# Edits to a minibinder against a serine/threonine phosphatase domain protein

The binder covered two regions of its target, a protein containing a serine/threonine-specific phosphatase domain: a helical face of mixed hydrophobic and charged residues, and a pocket lined largely by loops. The first two helices of the 66-residue binder lay against the face, while its aspartate- and arginine-rich tail reached the pocket. All structures and outcomes here were predicted rather than measured, and real binding may differ.

Target sequence: MGEPKLVEIKDAEKIIFVGDTHGDLEVSQKVIQDYLKPGNVLIFLGDYVDRGFFSKQNLDFLLENKTESPPQVYLLQGNHEGHRILELSPADFWEGLDRELYELYASIVERFPLVAVSKDIIALHGALPDVENLAEINQIELGNEKWEQITWGDWTEAEGEQLVSISTGRPLFGRDWFFRIMNRLKKKVLVRAHQPRAPQFMFDNKCLTIFTSSAYSRERTIAIADLSKPIKDARDLEIRVI

Starting binder: SAAKYLIQLLDIMEKNGADPPLISYIWKLLIQLLRNSEDKSGSKSRPTPIPSDDDDDDDRDRRRRR

Folding the sequences together gives this model.
């Protein structure tokens, strides 16, 4: 059966969060080889294509591993998985596809979940959607405002809720938006990616931003949550360079 | 190619609660067909990356291109 837009991970010993891979096949291969083991769940936060050199191969590899190990591999939507819904730049993978492959890959990636949760952790690509509860996530229509908050949203430490990005024009959310929604959803830690210039830790260490790709100037990092231990903020996750 | 018919089949199977191993098998067939397709994503003429201190790595949607 296809996965809902909200997935809950209940039976993991550890969760490995993987940020934007952007066609970095080598890092995806390394993460799968080293971490796809009994007791582990891997959550990829989106953006599997564009920017990097092996976009198709990277997406195909991740899809294959999802089909081989469905309860252990989760592929969330980033903004690059929404190209048919809201075109973007850079989009070298999408622009290089003939129409038939474009429609096929778009159809496939639009089936990916939007949000994953486990205990006190919520994981998604960009920013928190303005929902009243977790179940509402399953009702989000692709392309709507809440989908855009999840897949396109950026964070700033500034006070306030909805703000204006001078540099990108992307949806930008402040400190009050973060804490209001995290409290509403009763979650303690957000793990996300998307925003290459975001500090790794934001909002009193309750928001972790990771990237797992050679396409950016940042180190390729993953985050590991040991679910046998209490998790109160993002410093309780192990951050590892790949 | 047959890949679009496999997607349509998957839609029907998932909506009707088909057996999970059968759904997984159809996904595997679809992925194999995609892997056999020609790779057209930028393999030869990729631009040289701009140096790493360039901070123009942000994605922009079509409403904000330019």

Each step was compared with the parent sequence, the best design so far, and edits were carried forward only when they improved on it. Residues are the binder's unless assigned to the target.

## Step 1. P20->H + I23->V

In helix 2, P20 had no stable partner and I23 grazed target M1. Predicted binding was essentially unchanged. H20 reached target P70 and the shorter V23 made no lasting contact, suggesting that this end of the helix contributed little.

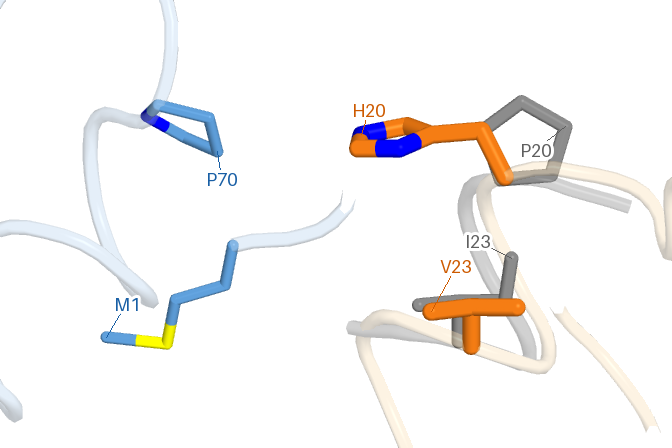
P20->H + I23->V near target M1 and P70, with old side chains in gray, new ones in orange and target residues in blue. Each close-up shows one of several predicted models, with close polar atoms joined by dashes; a bond that most other predictions lack is treated as absent in the text.

## Step 2. W27->L + K28->Y

W27, in helix 2, rested against target T67, I108 and R111, while K28 touched target T67 and formed a salt bridge with target E68. The variant was predicted to bind worse. L27 reached only target M1, and Y28 kept the threonine contact without the bridge. Losing the broad indole surface, the charge pair or both probably accounted for the decline.

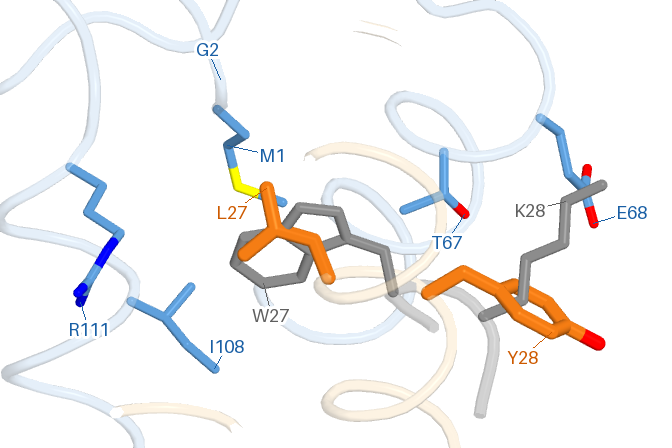
W27->L + K28->Y with target M1, G2, T67, E68, I108 and R111.

## Step 3. I23->M + E38->Q + D39->E + K40->R

I23 lay at the fringe of target M1. In the loop after helix 2, E38 brushed target K56, while D39 and K40 had no regular partners. Predicted affinity stayed level. Q38 settled against target K56, but the other new residues remained unengaged, as seemed reasonable for conservative changes at the periphery.

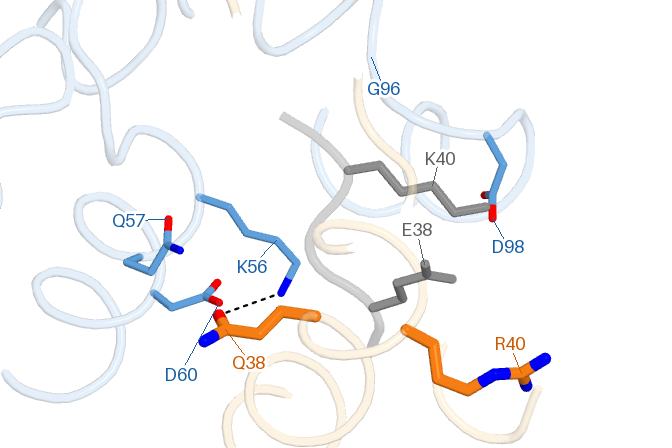
E38->Q + K40->R with target K56, Q57, D60, G96 and D98.

## Step 4. K4->T + R35->K

K4, in helix 1, only skimmed target L104. R35, in helix 2, lay against target D60 and paired with target E64. These edits were expected to help, and both entered the parent sequence. T4 hydrogen-bonded to target E100, while K35 preserved the salt bridge and packed against both target D60 and E64. The new hydrogen bond or a better fit to the acidic patch could have been responsible.

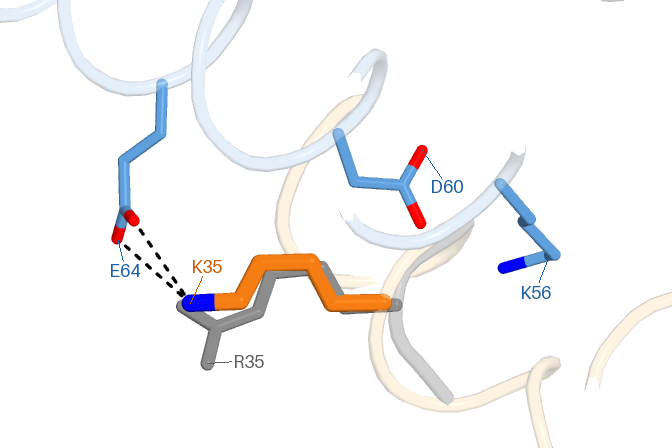
R35->K with target K56, D60 and E64.

## Step 5. D59->N + R62->Q

The tail's D59 occupied the target pocket, forming a salt bridge with R51, hydrogen-bonding to N79, H80 and R170, and packing against H80, L88 and W152, close to the like-charged D47. Binder R62 made a backbone hydrogen bond with target E87. The variant was predicted to bind about as well as the parent sequence. Yet the pose shifted, N59 merely grazed target W152 and Q62 came free. The contacts did not explain why these losses were tolerated.

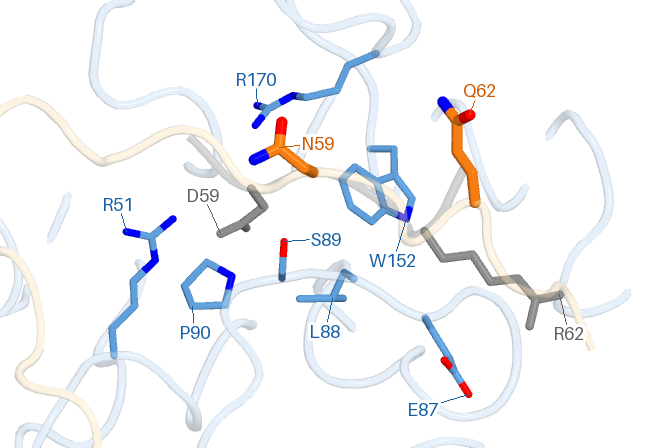
D59->N + R62->Q with target R51, E87, L88, S89, P90, W152 and R170.

## Step 6. R46->H + D61->H

R46, in the long connecting loop, lightly touched target F53 and D92. The tail's D61 lay against target L86 and W152, near the like-charged target E148. Predicted binding barely moved. H46 packed on target F53, and H61 shed the charge and added target L88. Contacts lost by T48, R63 and R64 may have offset these gains.

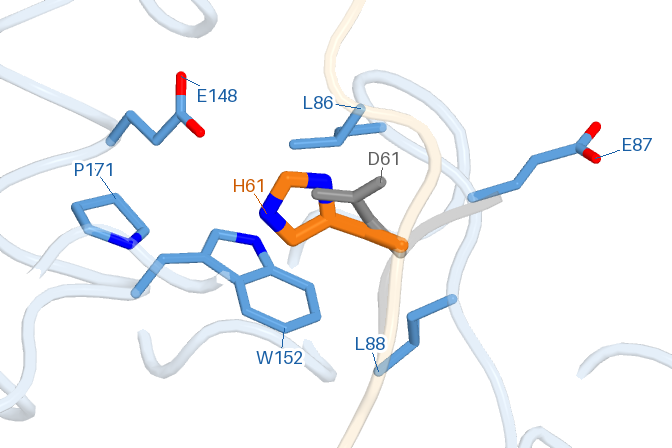
D61->H with target L86, E87, L88, E148, W152 and P171.

## Step 7. S41->I + P49->K

In the connecting loop, S41 had no stable contact and P49 skimmed target R51 and G52. The edits were expected to make little difference. I41 found no partner, and K49 put a positive charge near target R51, a repulsion that a flexible loop could perhaps accommodate.

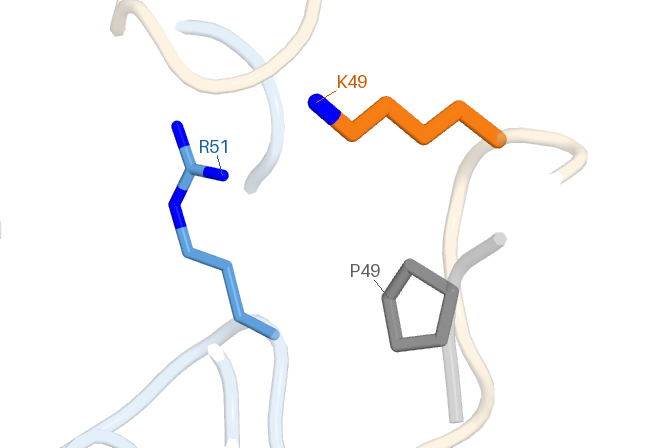
P49->K near target R51, with the old binder superimposed on the new pose.

## Step 8. L30->F + D57->S

L30, in helix 2, was in marginal contact with target I108, and D57, in the short third helix, packed on target P196. Predicted affinity fell. The pose shifted, and although F30 reached target L104 and I108, I7 and W27 lost their respective contacts with those residues. S57 only brushed target R51 and R170. The ring may have displaced its neighbors, or the tail may have needed the aspartate.

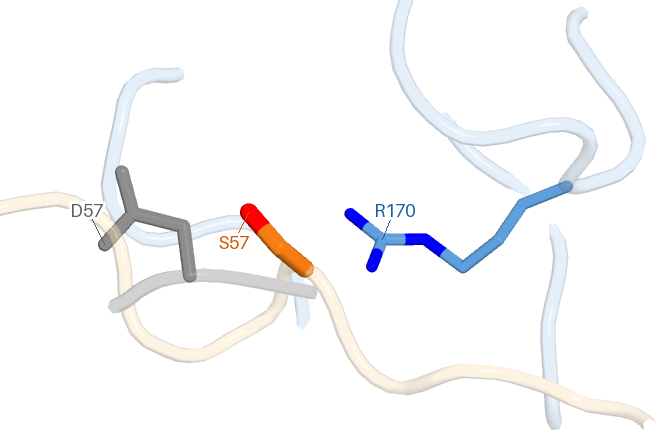
D57->S near target R170, with the old binder superimposed on the new pose.

## Step 9. I31->K + L34->F + E38->G + R46->W

In helix 2, I31 packed against target L63 and E64, while L34 touched target Y105 and made a backbone hydrogen bond with target K56. Loop residue E38 grazed target K56 and Q57, and R46 grazed target F53 and D92. Predicted binding was far weaker, and the binder could not be placed reliably. A charge at hydrophobic position 31 and extra bulk at 34 were plausible causes, but no edit was isolated.

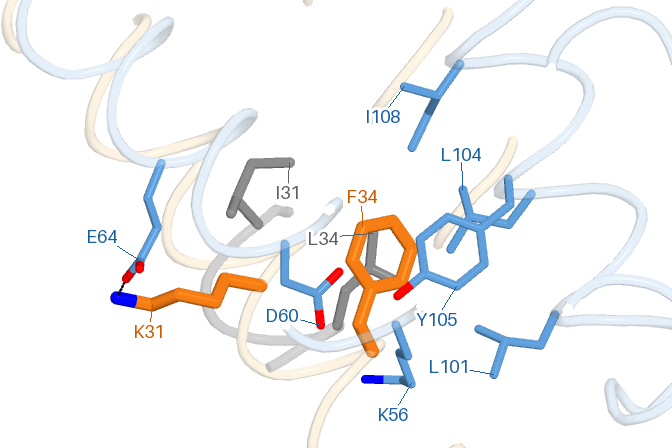
L34->F + I31->K with target K56, D60, E64, L101, L104, Y105 and I108.

## Step 10. S24->N + R63->I

S24, in helix 2, just reached target T67. The tail's R63 lay on target L86 and formed a salt bridge with target E148. The variant was predicted to bind better and became the parent sequence.

N24 packed on target T67 and hydrogen-bonded to its backbone. I63 gave up the bridge but touched target L86 and W152, a surface that plausibly suited a branched hydrocarbon. The pose also shifted, with D59 now meeting target R51, P196 and R197, as though the tail had slid along the pocket. Either edit could have driven the gain.

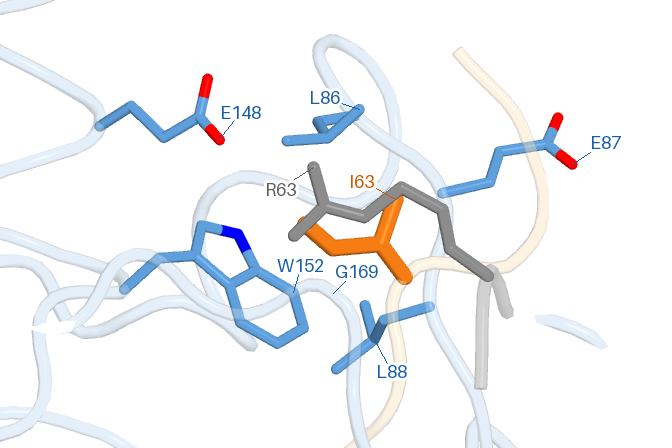
R63->I with target L86, E87, L88, E148, W152 and G169, the old binder superimposed on the new pose.

## Step 11. A2->L + L10->V + K44->D + R60->Y

A2 and L10 in helix 1 and K44 in the connecting loop had no lasting target contacts, while the tail's R60 rested on target P196. Predicted affinity rose, and all these edits were carried forward.

Y60 spread across target R170, Q195, P196 and R197 and hydrogen-bonded to the backbone of the last. An uncharged ring probably suited this arginine-flanked surface better than another arginine did. The other new residues stayed off the interface, making Y60 the likeliest contributor, although it was not tested alone. Elsewhere, Q32 gained a hydrogen bond to target E64.

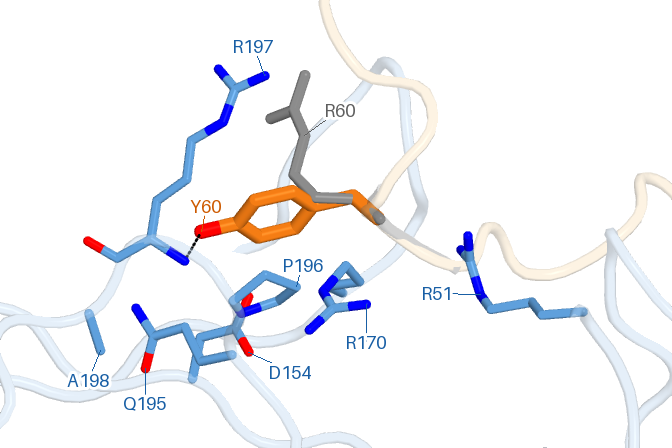
R60->Y with target R51, D154, R170, Q195, P196, R197 and A198.

## Step 12. D11->N + T48->S

D11, in helix 1, formed a salt bridge with target R111, whereas loop residue T48 had no regular partner. Predicted binding was comparable to that of the parent sequence. N11 hydrogen-bonded to the same arginine, apparently an adequate substitute, and S48 only brushed target R51.

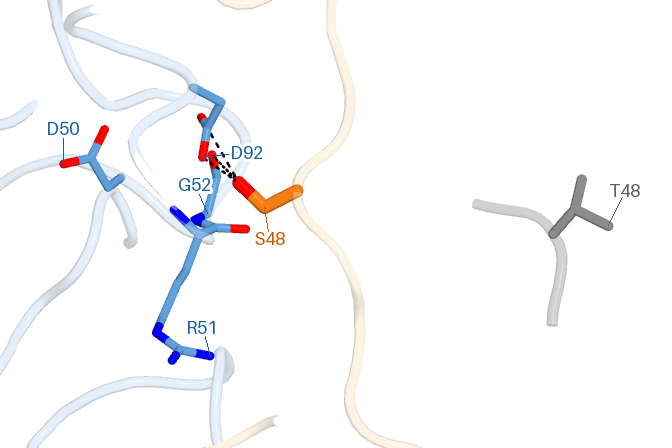
T48->S with target D50, R51, G52 and D92, the old binder superimposed on the new pose.

## Step 13. I7->W + R64->K

I7, in helix 1, touched target L104. The tail's R64 ran along target E87, L88 and S89, making a backbone hydrogen bond with target E87 and salt bridges with target E87 and E95. The pair was expected neither to help nor to hurt. W7 extended to target S107, I108 and R111, but W27 lost that arginine, so the tryptophans may have competed for space. K64 retained arginine's contacts except the bridge to target E87.

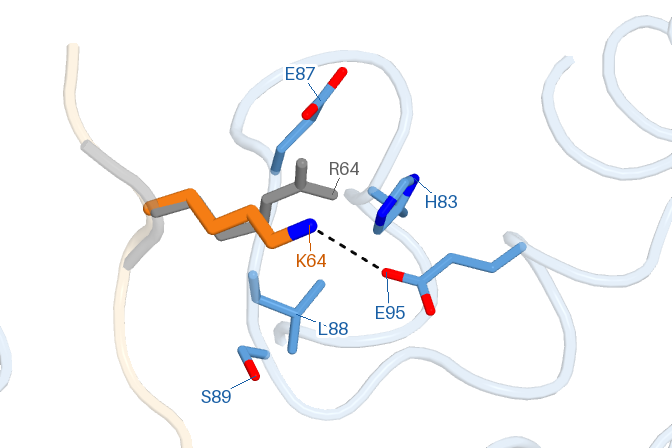
R64->K with target H83, E87, L88, S89 and E95.

## Step 14. E14->D + L34->F + R62->L + I63->L

E14, in helix 1, grazed target G2, and L34 still met target K56 and Y105. In the tail, R62 touched target T168 and bonded to the backbone of target S89, while I63 packed on target L86, W152 and G169 and bonded to the backbone of target T168. The variant was predicted to bind much worse.

D14 lost contact, while F34 added target L101, L104 and I108. The tail seemed to slip back toward its earlier position, with L62 bonding to target E87 and L63 retaining only target L86. This rearrangement may have been the cause, although phenylalanine at 34 had also accompanied the large decline in step 9.

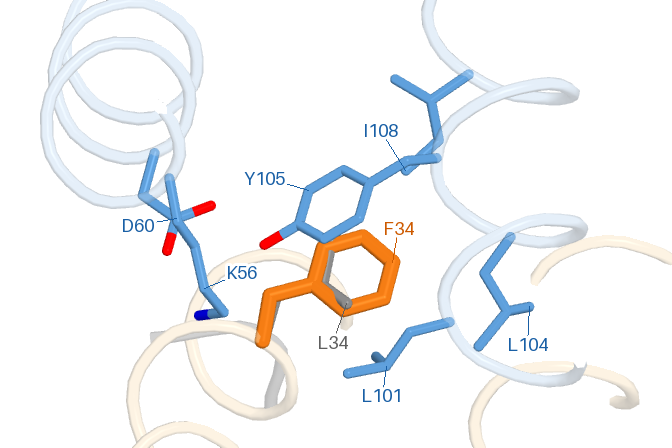
L34->F with target K56, D60, L101, L104, Y105 and I108.

## Step 15. D11->N + P51->A

D11 was paired with target R111, and loop residue P51 had no stable contact. Predicted affinity held steady. N11 again replaced the salt bridge with a hydrogen bond and A51 stayed unengaged, suggesting that position 11 did not require a charge.

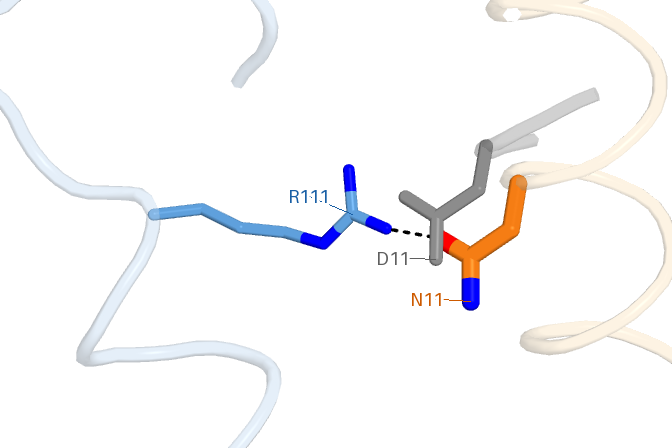
D11->N with target R111.

## Step 16. D39->I + D56->L

Loop residue D39 had no lasting partner, and D56, in helix 3, made a backbone hydrogen bond with target R197. No appreciable change in binding was predicted. I39 packed against target K56 and L97 while L56 lost contact, so the effects may have canceled or both been small.

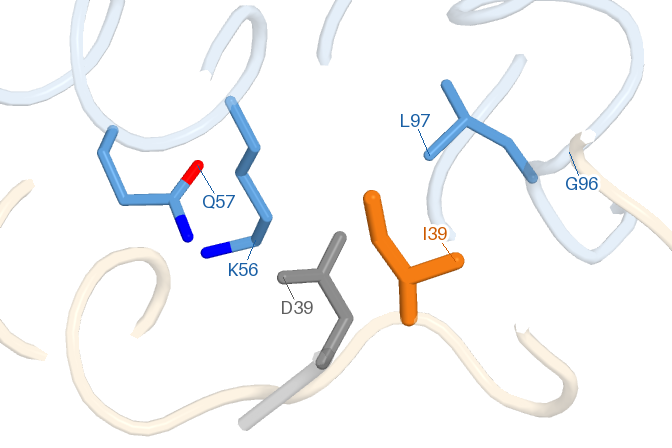
D39->I with target K56, Q57, G96 and L97.

## Step 17. I31->L + R64->M

I31 sat against target L63 and E64, and R64 held the target's E87–S89 loop, with salt bridges to target E87 and E95. Predicted affinity fell sharply. L31 kept only target L63, M64 detached, and the pose shifted, costing D56 and D59 their backbone hydrogen bonds. Because lysine had been tolerated at 64, loss of the positive charge was a likely cause, though altered branching at 31 could also have mattered.

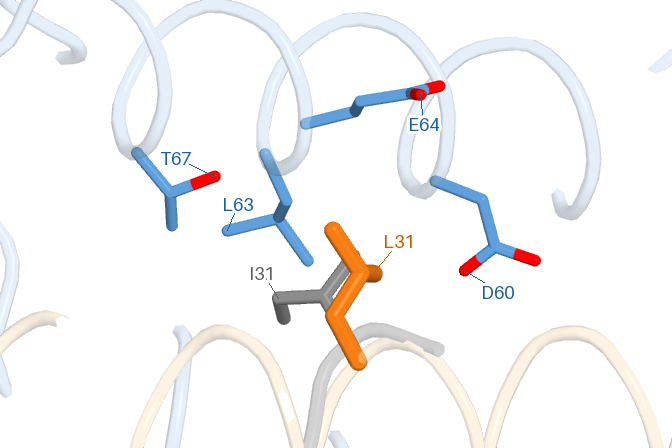
I31->L with target D60, L63, E64 and T67.

## Final design and what the target favored

The best design came from step 11 and carried A2->L + K4->T + L10->V + S24->N + R35->K + K44->D + R60->Y + R63->I. It was predicted to bind far better than the starting binder, with a confidently modelled interface.

Final binder: SLATYLIQLVDIMEKNGADPPLINYIWKLLIQLLKNSEDKSGSDSRPTPIPSDDDDDDDYDRIRRR

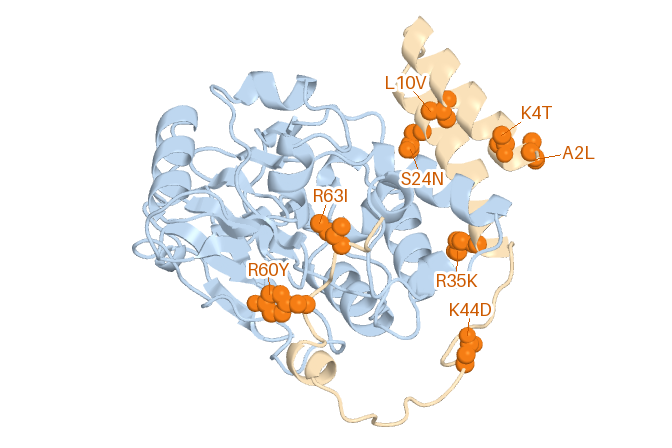
The whole final complex, with the target in pale blue, the binder in pale orange and side chains that differ from the start as orange spheres.

On the helical face, the predictions favored a large aromatic at binder position 27 against target I108 and R111, and aliphatic residues at 30, 31 and 34 against target I108, L63 and Y105, respectively. Lysines at 28 and 35 complemented target E68 and E64, asparagine at 24 reached the backbone of target T67, and either aspartate or asparagine served at 11.

In the tail, the predictions favored tyrosine at 60 against target R170 and Q195–R197, isoleucine at 63 against target L86 and W152, and a positive residue at 64 near target E87 and E95. D59 paired with target R197, and D61 filled the pocket by target R51, N79 and H80, although the need for an acid there was not established.

The predictions argued against shrinking W27 while removing the charge at 28, placing phenylalanine at 30 or 34, replacing I31 or neutralizing position 64, with the caveat that each was tested alongside other edits. Extra contacts from the connecting loop brought no predicted gain.